Client: A tryptophan stands out among the strands of my target site, on bacterial single-stranded DNA-binding protein.

The target sequence is: MASLNKVILIGNLGKDPEVKYLPSGIKLAKFSIATSERYKKGENWEEKTEWHNIVSFGKIAERAGDILKKGTSVYLEGRISTNAWETETGEKRHRTEIIASNLMALANRKEFQQETSGNEMSQPPMQQTVSEPPVDSVNDIDDDLPF

The starting 76-residue minibinder is: SSEEREELIPDILLYTEFLLDQLFEKARQKGSRELMRAARAFQRLLDYFKPNVNKITVEEPQAPANAVAAVLAAAQ

This is the structural model for those sequences.
Amino acid sequence: MASLNKVILIGNLGKDPEVKYLPSGIKLAKFSIATSERYKKGENWEEKTEWHNIVSFGKIAERAGDILKKGTSVYLEGRISTNAWETETGEKRHRTEIIASNLMALANRKEFQQETSGNEMSQPPMQQTVSEPPVDSVNDIDDDLPF
Amino acid sequence: SSEEREELIPDILLYTEFLLDQLFEKARQKGSRELMRAARAFQRLLDYFKPNVNKITVEEPQAPANAVAAVLAAAQ
């Protein structure tokens, strides 16, 4: 059985991405995405929020810096990575981050029908965005970047 | 500022993982056994030089020879 390391998230940025450069000139962008999940605990619903640390490189980092801001809703694919090392004083450090492989800003669908808000439905109103997808994401990124 | 400098090392390590991921993806897209072998050899090389919790004695690294052999085989 082959192994798999894949992360898929939809969530919101907590602040603007931090953009910086490696010595080689490669751009990287770091940001955090909040995901929230409601679940039943006893008789009540509770909400749990998880923060995810994202790192992106190259073209993906360029797009992250261009299209993501505090509060932006984002779809992200990547993989989880944990690095461990020792400092010069012998302290052990580790860091878990998600390396982004694809990201797409999700457009706000500000014009869902407000008429359904008066009728209680168990499901939110369906979204109906006519024909234009909001952002194609960074499709076709990295045709052959590493080589 | 000194904290900024120390964070650079983990960022470089993460970038090498990103490059390796791209190499594996390309090998899979092309169905190339040679590229897959080269990617695995590169992975072993990176793992050998990265610090880890169980510290590895660096006395005779053989990974470069294996990586070169894998790259040469992939060039066929």

Consultant: Structures here are modelled, so every binding effect is computed rather than measured. Changes are always to the binder, and three-letter residue names are the target's unless we say otherwise. The parent is the best design so far.

Client: The start has no reliable pose to read contacts from. Tell me what changing phenylalanine 18 to tryptophan, in the first helix, does to affinity.

Consultant: It raises predicted affinity, making this the parent. A pose emerges with the tryptophan against Phe57 and Ile99, probably because its larger ring covers more of that hydrophobic patch.

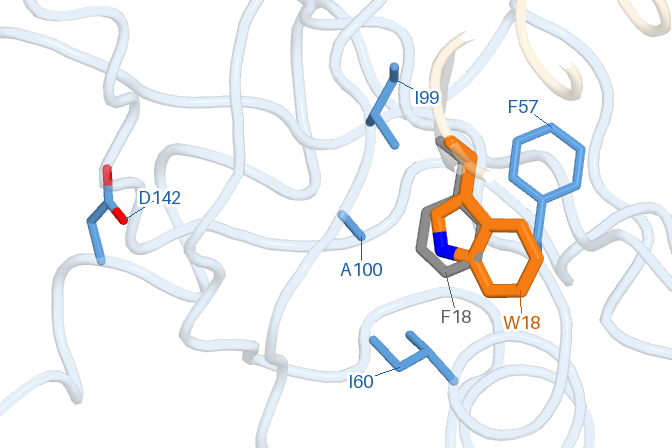
Phenylalanine 18 to tryptophan near Phe57 and Ile99, with the old side chain gray, the new one orange and target residues blue. The close-ups each come from a single predicted structure, whose polar contacts are dashed; the description keeps to bonds found in a majority of the models.

Client: On that helix, take glutamate 7 to arginine with tyrosine 15 to tryptophan. The glutamate has no lasting contact; the tyrosine lies against Leu22, Ile26 and Phe57. Should this bind worse than the parent?

Consultant: Yes, it is predicted to, and the pose becomes uncertain. Reversed charge or excess bulk could be responsible.

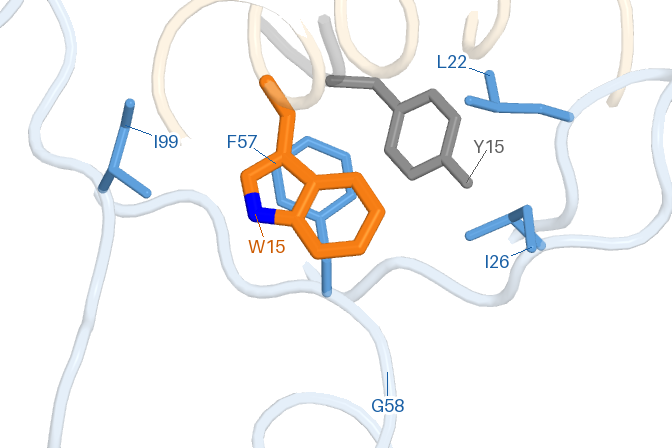
Tyrosine 15 to tryptophan, overlaid on the parent's pose beside Leu22, Ile26 and Phe57.

Client: Asparagine 54 to glutamine alters a loop residue with no persistent contact. Which binds more tightly, variant or parent?

Consultant: Neither; they look equivalent in the predictions. The longer amide finds no steady partner either.

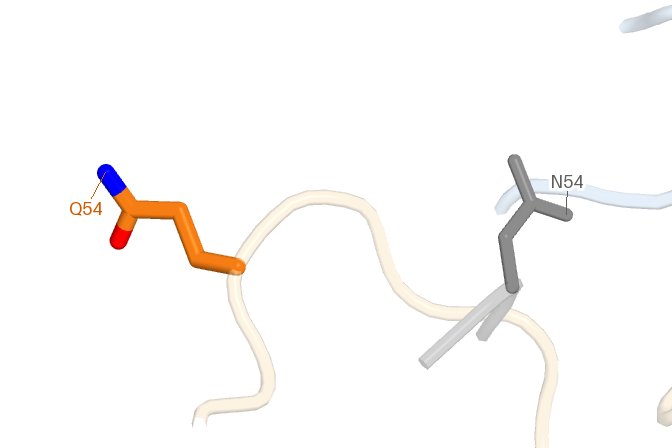
Asparagine 54 to glutamine, with the old binder overlaid on the new pose and no target residue close enough to draw.

Client: Would leucine 14 to lysine with tryptophan 18 to tyrosine bind differently? Both old residues touch Phe57 and Ile99, and the first-helix leucine also meets Val55 and Glu97.

Consultant: Yes, far more weakly by prediction, with no dependable pose. Adding charge and shrinking the ring could each spoil the hydrophobic contact.

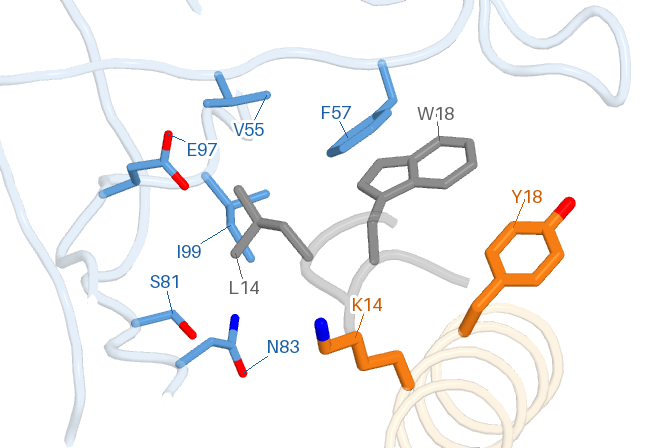
Leucine 14 to lysine and tryptophan 18 to tyrosine, overlaid on the parent's pose near Val55, Phe57 and Ile99.

Client: Is glutamate 7 to valine, where the parent holds no steady contact, a gain in affinity?

Consultant: No, it reduces predicted affinity and unsettles the pose. Contacts don't explain that, though the negative charge may suit nearby basic residues.

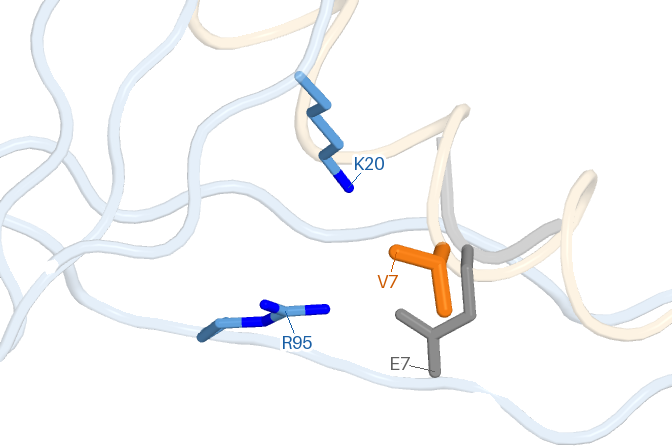
Glutamate 7 to valine near Lys20 and Arg95.

Client: How does tryptophan 18 to methionine, replacing the ring on Phe57 and Ile99, affect the bound state?

Consultant: It is greatly destabilised in the model, with no convincing pose. Hydrophobicity alone seems insufficient; the broad ring probably matters.

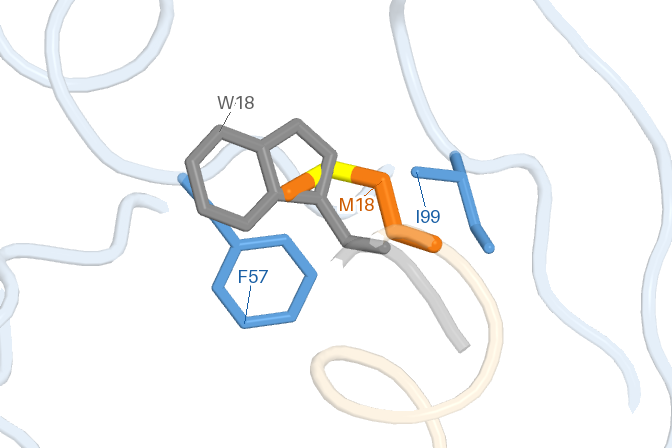
Tryptophan 18 to methionine beside Phe57 and Ile99.

Client: Tell me what tyrosine 15 to glutamine does at its contact with Leu22, Ile26 and Phe57.

Consultant: It lowers predicted affinity sharply, and no clear pose survives. A polar amide is probably a poor partner for those greasy side chains.

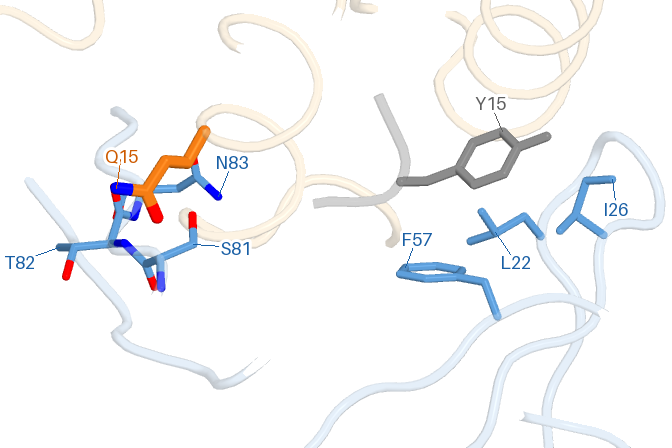
Tyrosine 15 to glutamine, overlaid on the parent's pose near Leu22, Ile26 and Phe57.

Client: Consider isoleucine 9 to valine with tyrosine 15 to phenylalanine. The first-helix isoleucine touches Trp85, and the tyrosine has the partners just named. Should this bind worse?

Consultant: No, expect about the same. Both replacements keep their partners, although the binder's Glu6 loses a hydrogen bond to the Glu88 backbone. The tyrosine hydroxyl appears dispensable. The parent stays.

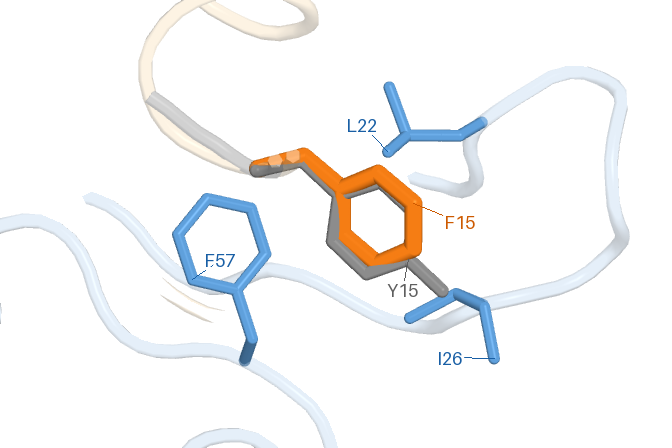
Tyrosine 15 to phenylalanine against Leu22, Ile26 and Phe57.

Client: Leucine 14 to glutamine replaces the residue resting on Val55, Phe57, Glu97 and Ile99. Which version binds more tightly?

Consultant: The parent does, by a wide predicted margin. The variant has no settled pose, plausibly because burying an amide on this mostly nonpolar surface is costly.

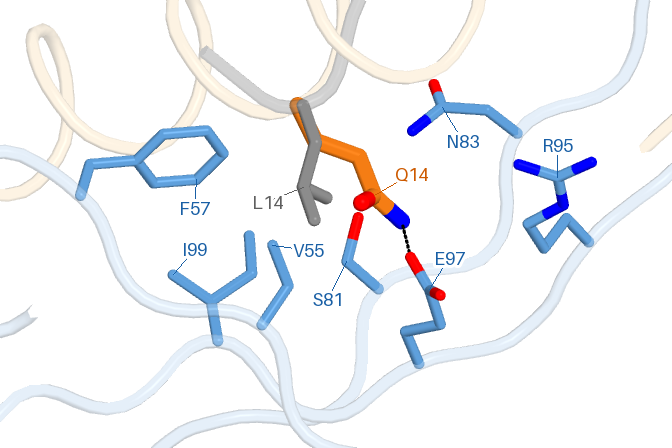
Leucine 14 to glutamine near Val55, Phe57, Glu97 and Ile99.

Client: Would glutamate 17 to tryptophan with tryptophan 18 to phenylalanine bind differently? The glutamate forms a salt bridge with Arg79 and hydrogen bonds to Ser81 and Asn83; its neighbour covers Phe57 and Ile99.

Consultant: Yes, much more weakly in the prediction, without a reliable pose. The variant gives up the acid and restores the starting design's smaller ring, so blame cannot be apportioned.

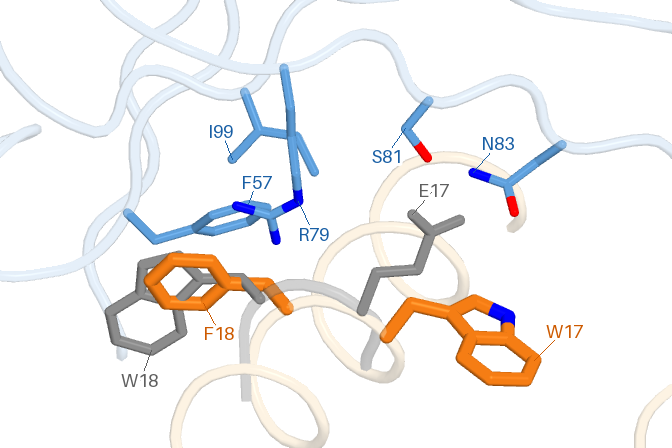
Glutamate 17 to tryptophan and tryptophan 18 to phenylalanine near Arg79, Ser81, Phe57 and Ile99.

Client: Does asparagine 54 to lysine, at that unengaged loop position, gain affinity?

Consultant: No, predicted affinity is essentially unchanged. Lysine makes no lasting contact, so its charge presumably stays in solvent.

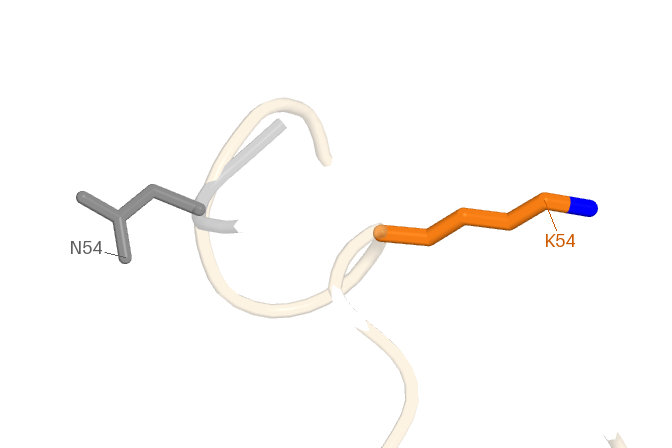
Asparagine 54 to lysine, with the old binder overlaid on the new pose and no target residue within drawing range.

Client: Serine 2, at the start of the first helix, just grazes Glu88. How would you characterise serine 2 to tyrosine?

Consultant: The modelled bound state is about as stable as before. Tyrosine does rest on Glu88, but such a peripheral contact apparently adds little.

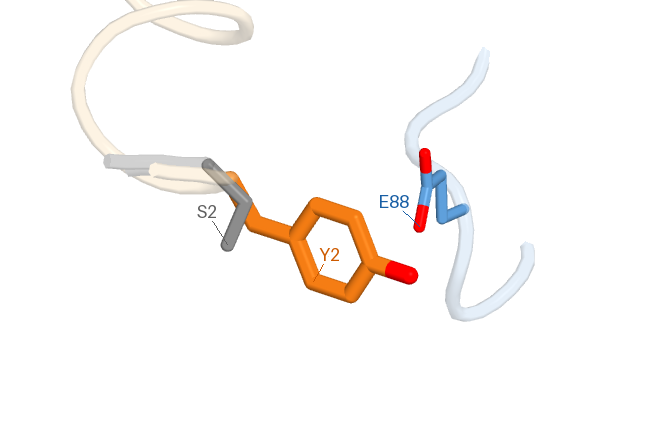
Serine 2 to tyrosine beside Glu88.

Client: Tell me what leucine 14 to lysine does alone, amid Val55, Phe57, Glu97 and Ile99.

Consultant: It lowers predicted affinity greatly, leaving the pose undefined even with the binder's Trp18 intact. Glu97 might seem a partner for lysine, but as with glutamine, lost hydrophobic packing seems to dominate.

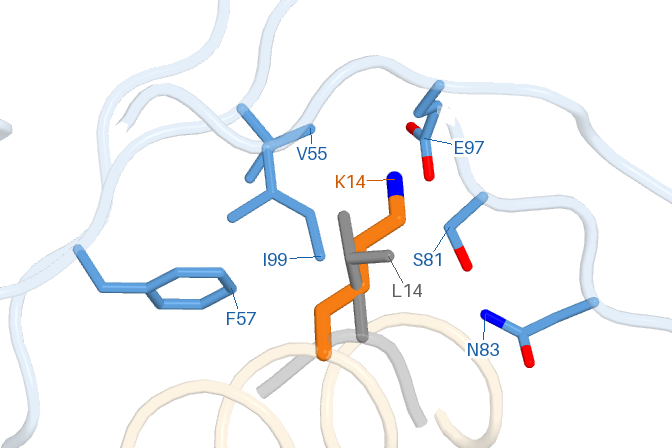
Leucine 14 to lysine, overlaid on the parent's pose near Val55, Phe57, Glu97 and Ile99.

Client: Should glutamate 17 to glutamine bind worse, given the old bonds to Arg79, Ser81 and Asn83?

Consultant: Yes, far worse by prediction, with no trustworthy pose. Glutamine keeps the size and can still hydrogen bond, which points to the charge pairing with Arg79 as important.

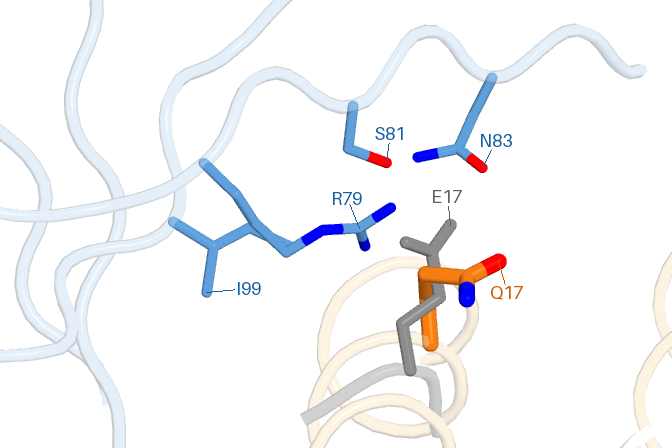
Glutamate 17 to glutamine near Arg79, Ser81 and Asn83.

Client: Tyrosine 15 to valine removes the ring from Leu22, Ile26 and Phe57. Which binds more tightly?

Consultant: Neither; they are computed to be comparable, so the parent stays. Valine keeps those partners, and the binder's Trp18 and Leu19 now reach Ile26, while its Glu17 loses the Asn83 hydrogen bond. Nonpolar character seems to matter more here than aromaticity.

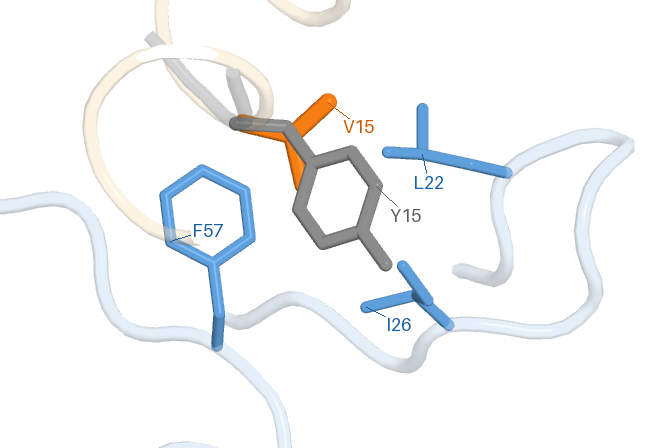
Tyrosine 15 to valine against Leu22, Ile26 and Phe57.

Client: Would proline 10 to leucine bind differently? The proline sits in the first helix against Trp85 and Arg95.

Consultant: Yes, more strongly by prediction, and it becomes the parent. Leucine touches Asn83 and Arg95. The binder's Glu6 trades contacts with Thr87 and Glu88 for a hydrogen bond to Trp85, its Glu7 pairs with Lys30, and its Glu17 meets Ile99, while its Ile9 leaves Trp85. Removing proline may let the helix settle more favorably.

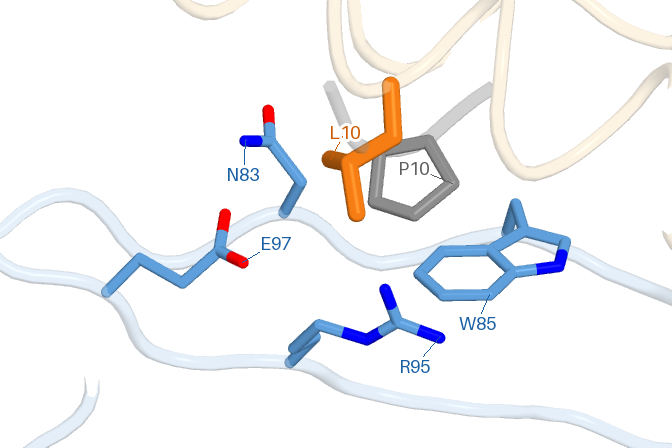
Proline 10 to leucine near Asn83, Trp85 and Arg95.

Client: Is asparagine 54 to histidine with proline 64 to leucine, in the third helix, a gain? Neither old residue holds a steady contact.

Consultant: Yes, predicted affinity improves greatly, and both changes are kept. Histidine hydrogen bonds to the Glu86 backbone and lies against Glu86, Thr87 and Glu88; the new leucine stays off the target. The binder's Lys50 gains packing and a backbone hydrogen bond with Asn83, which its Leu10 leaves, and its Glu6 pairs with Arg93. The ring may fit where glutamine and lysine found nothing, but the parent differs and leucine could help through the fold, so neither change gets sole credit.

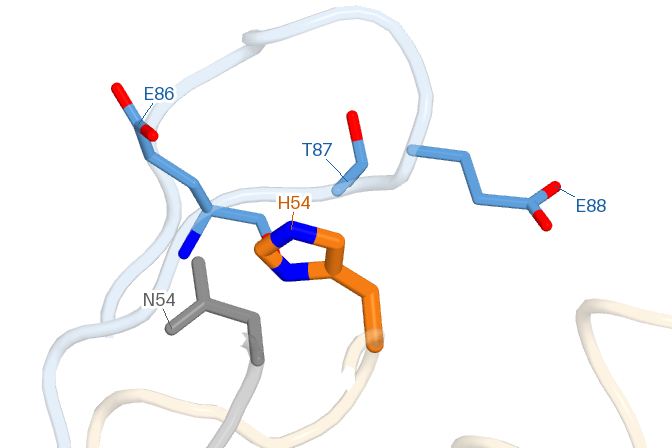
Asparagine 54 to histidine beside Glu86, Thr87 and Glu88.

Client: Which design is best overall?

Consultant: That one, with a confidently modelled interface and far better predicted binding than the start. It carries phenylalanine 18 to tryptophan, proline 10 to leucine, asparagine 54 to histidine and proline 64 to leucine.

Its sequence is: SSEEREELILDILLYTEWLLDQLFEKARQKGSRELMRAARAFQRLLDYFKPNVHKITVEEPQALANAVAAVLAAAQ

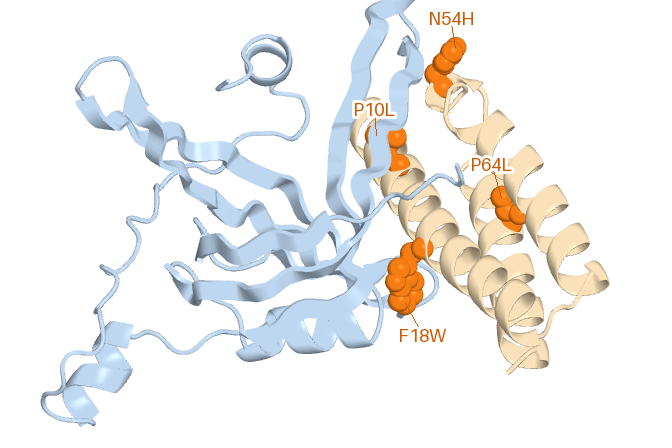
The final complex, with the target pale blue, the binder pale orange and side chains differing from the start as orange spheres.

Client: What does this target want from a binder?

Consultant: The predictions favor a helix laying hydrophobic side chains across the target's strands: tryptophan at binder position 18 and leucine at 14 on Phe57 and Ile99, and tyrosine, phenylalanine or valine at 15 against Leu22, Ile26 and Phe57. Leucine is preferred to proline at 10, where it ends up on Trp85.

Acids flank that core. The binder's Glu17 pairs with Arg79 and its Glu7 with Lys30 and Arg95; its Glu6, Asp11 and Asp21 form salt bridges too, though they go untested. Histidine at 54, alongside leucine at 64, extends the interface to Glu86 through Glu88.

The models argue against polar replacements at 14, glutamine at 15, smaller side chains at 18, and removing the charge at 7 or 17.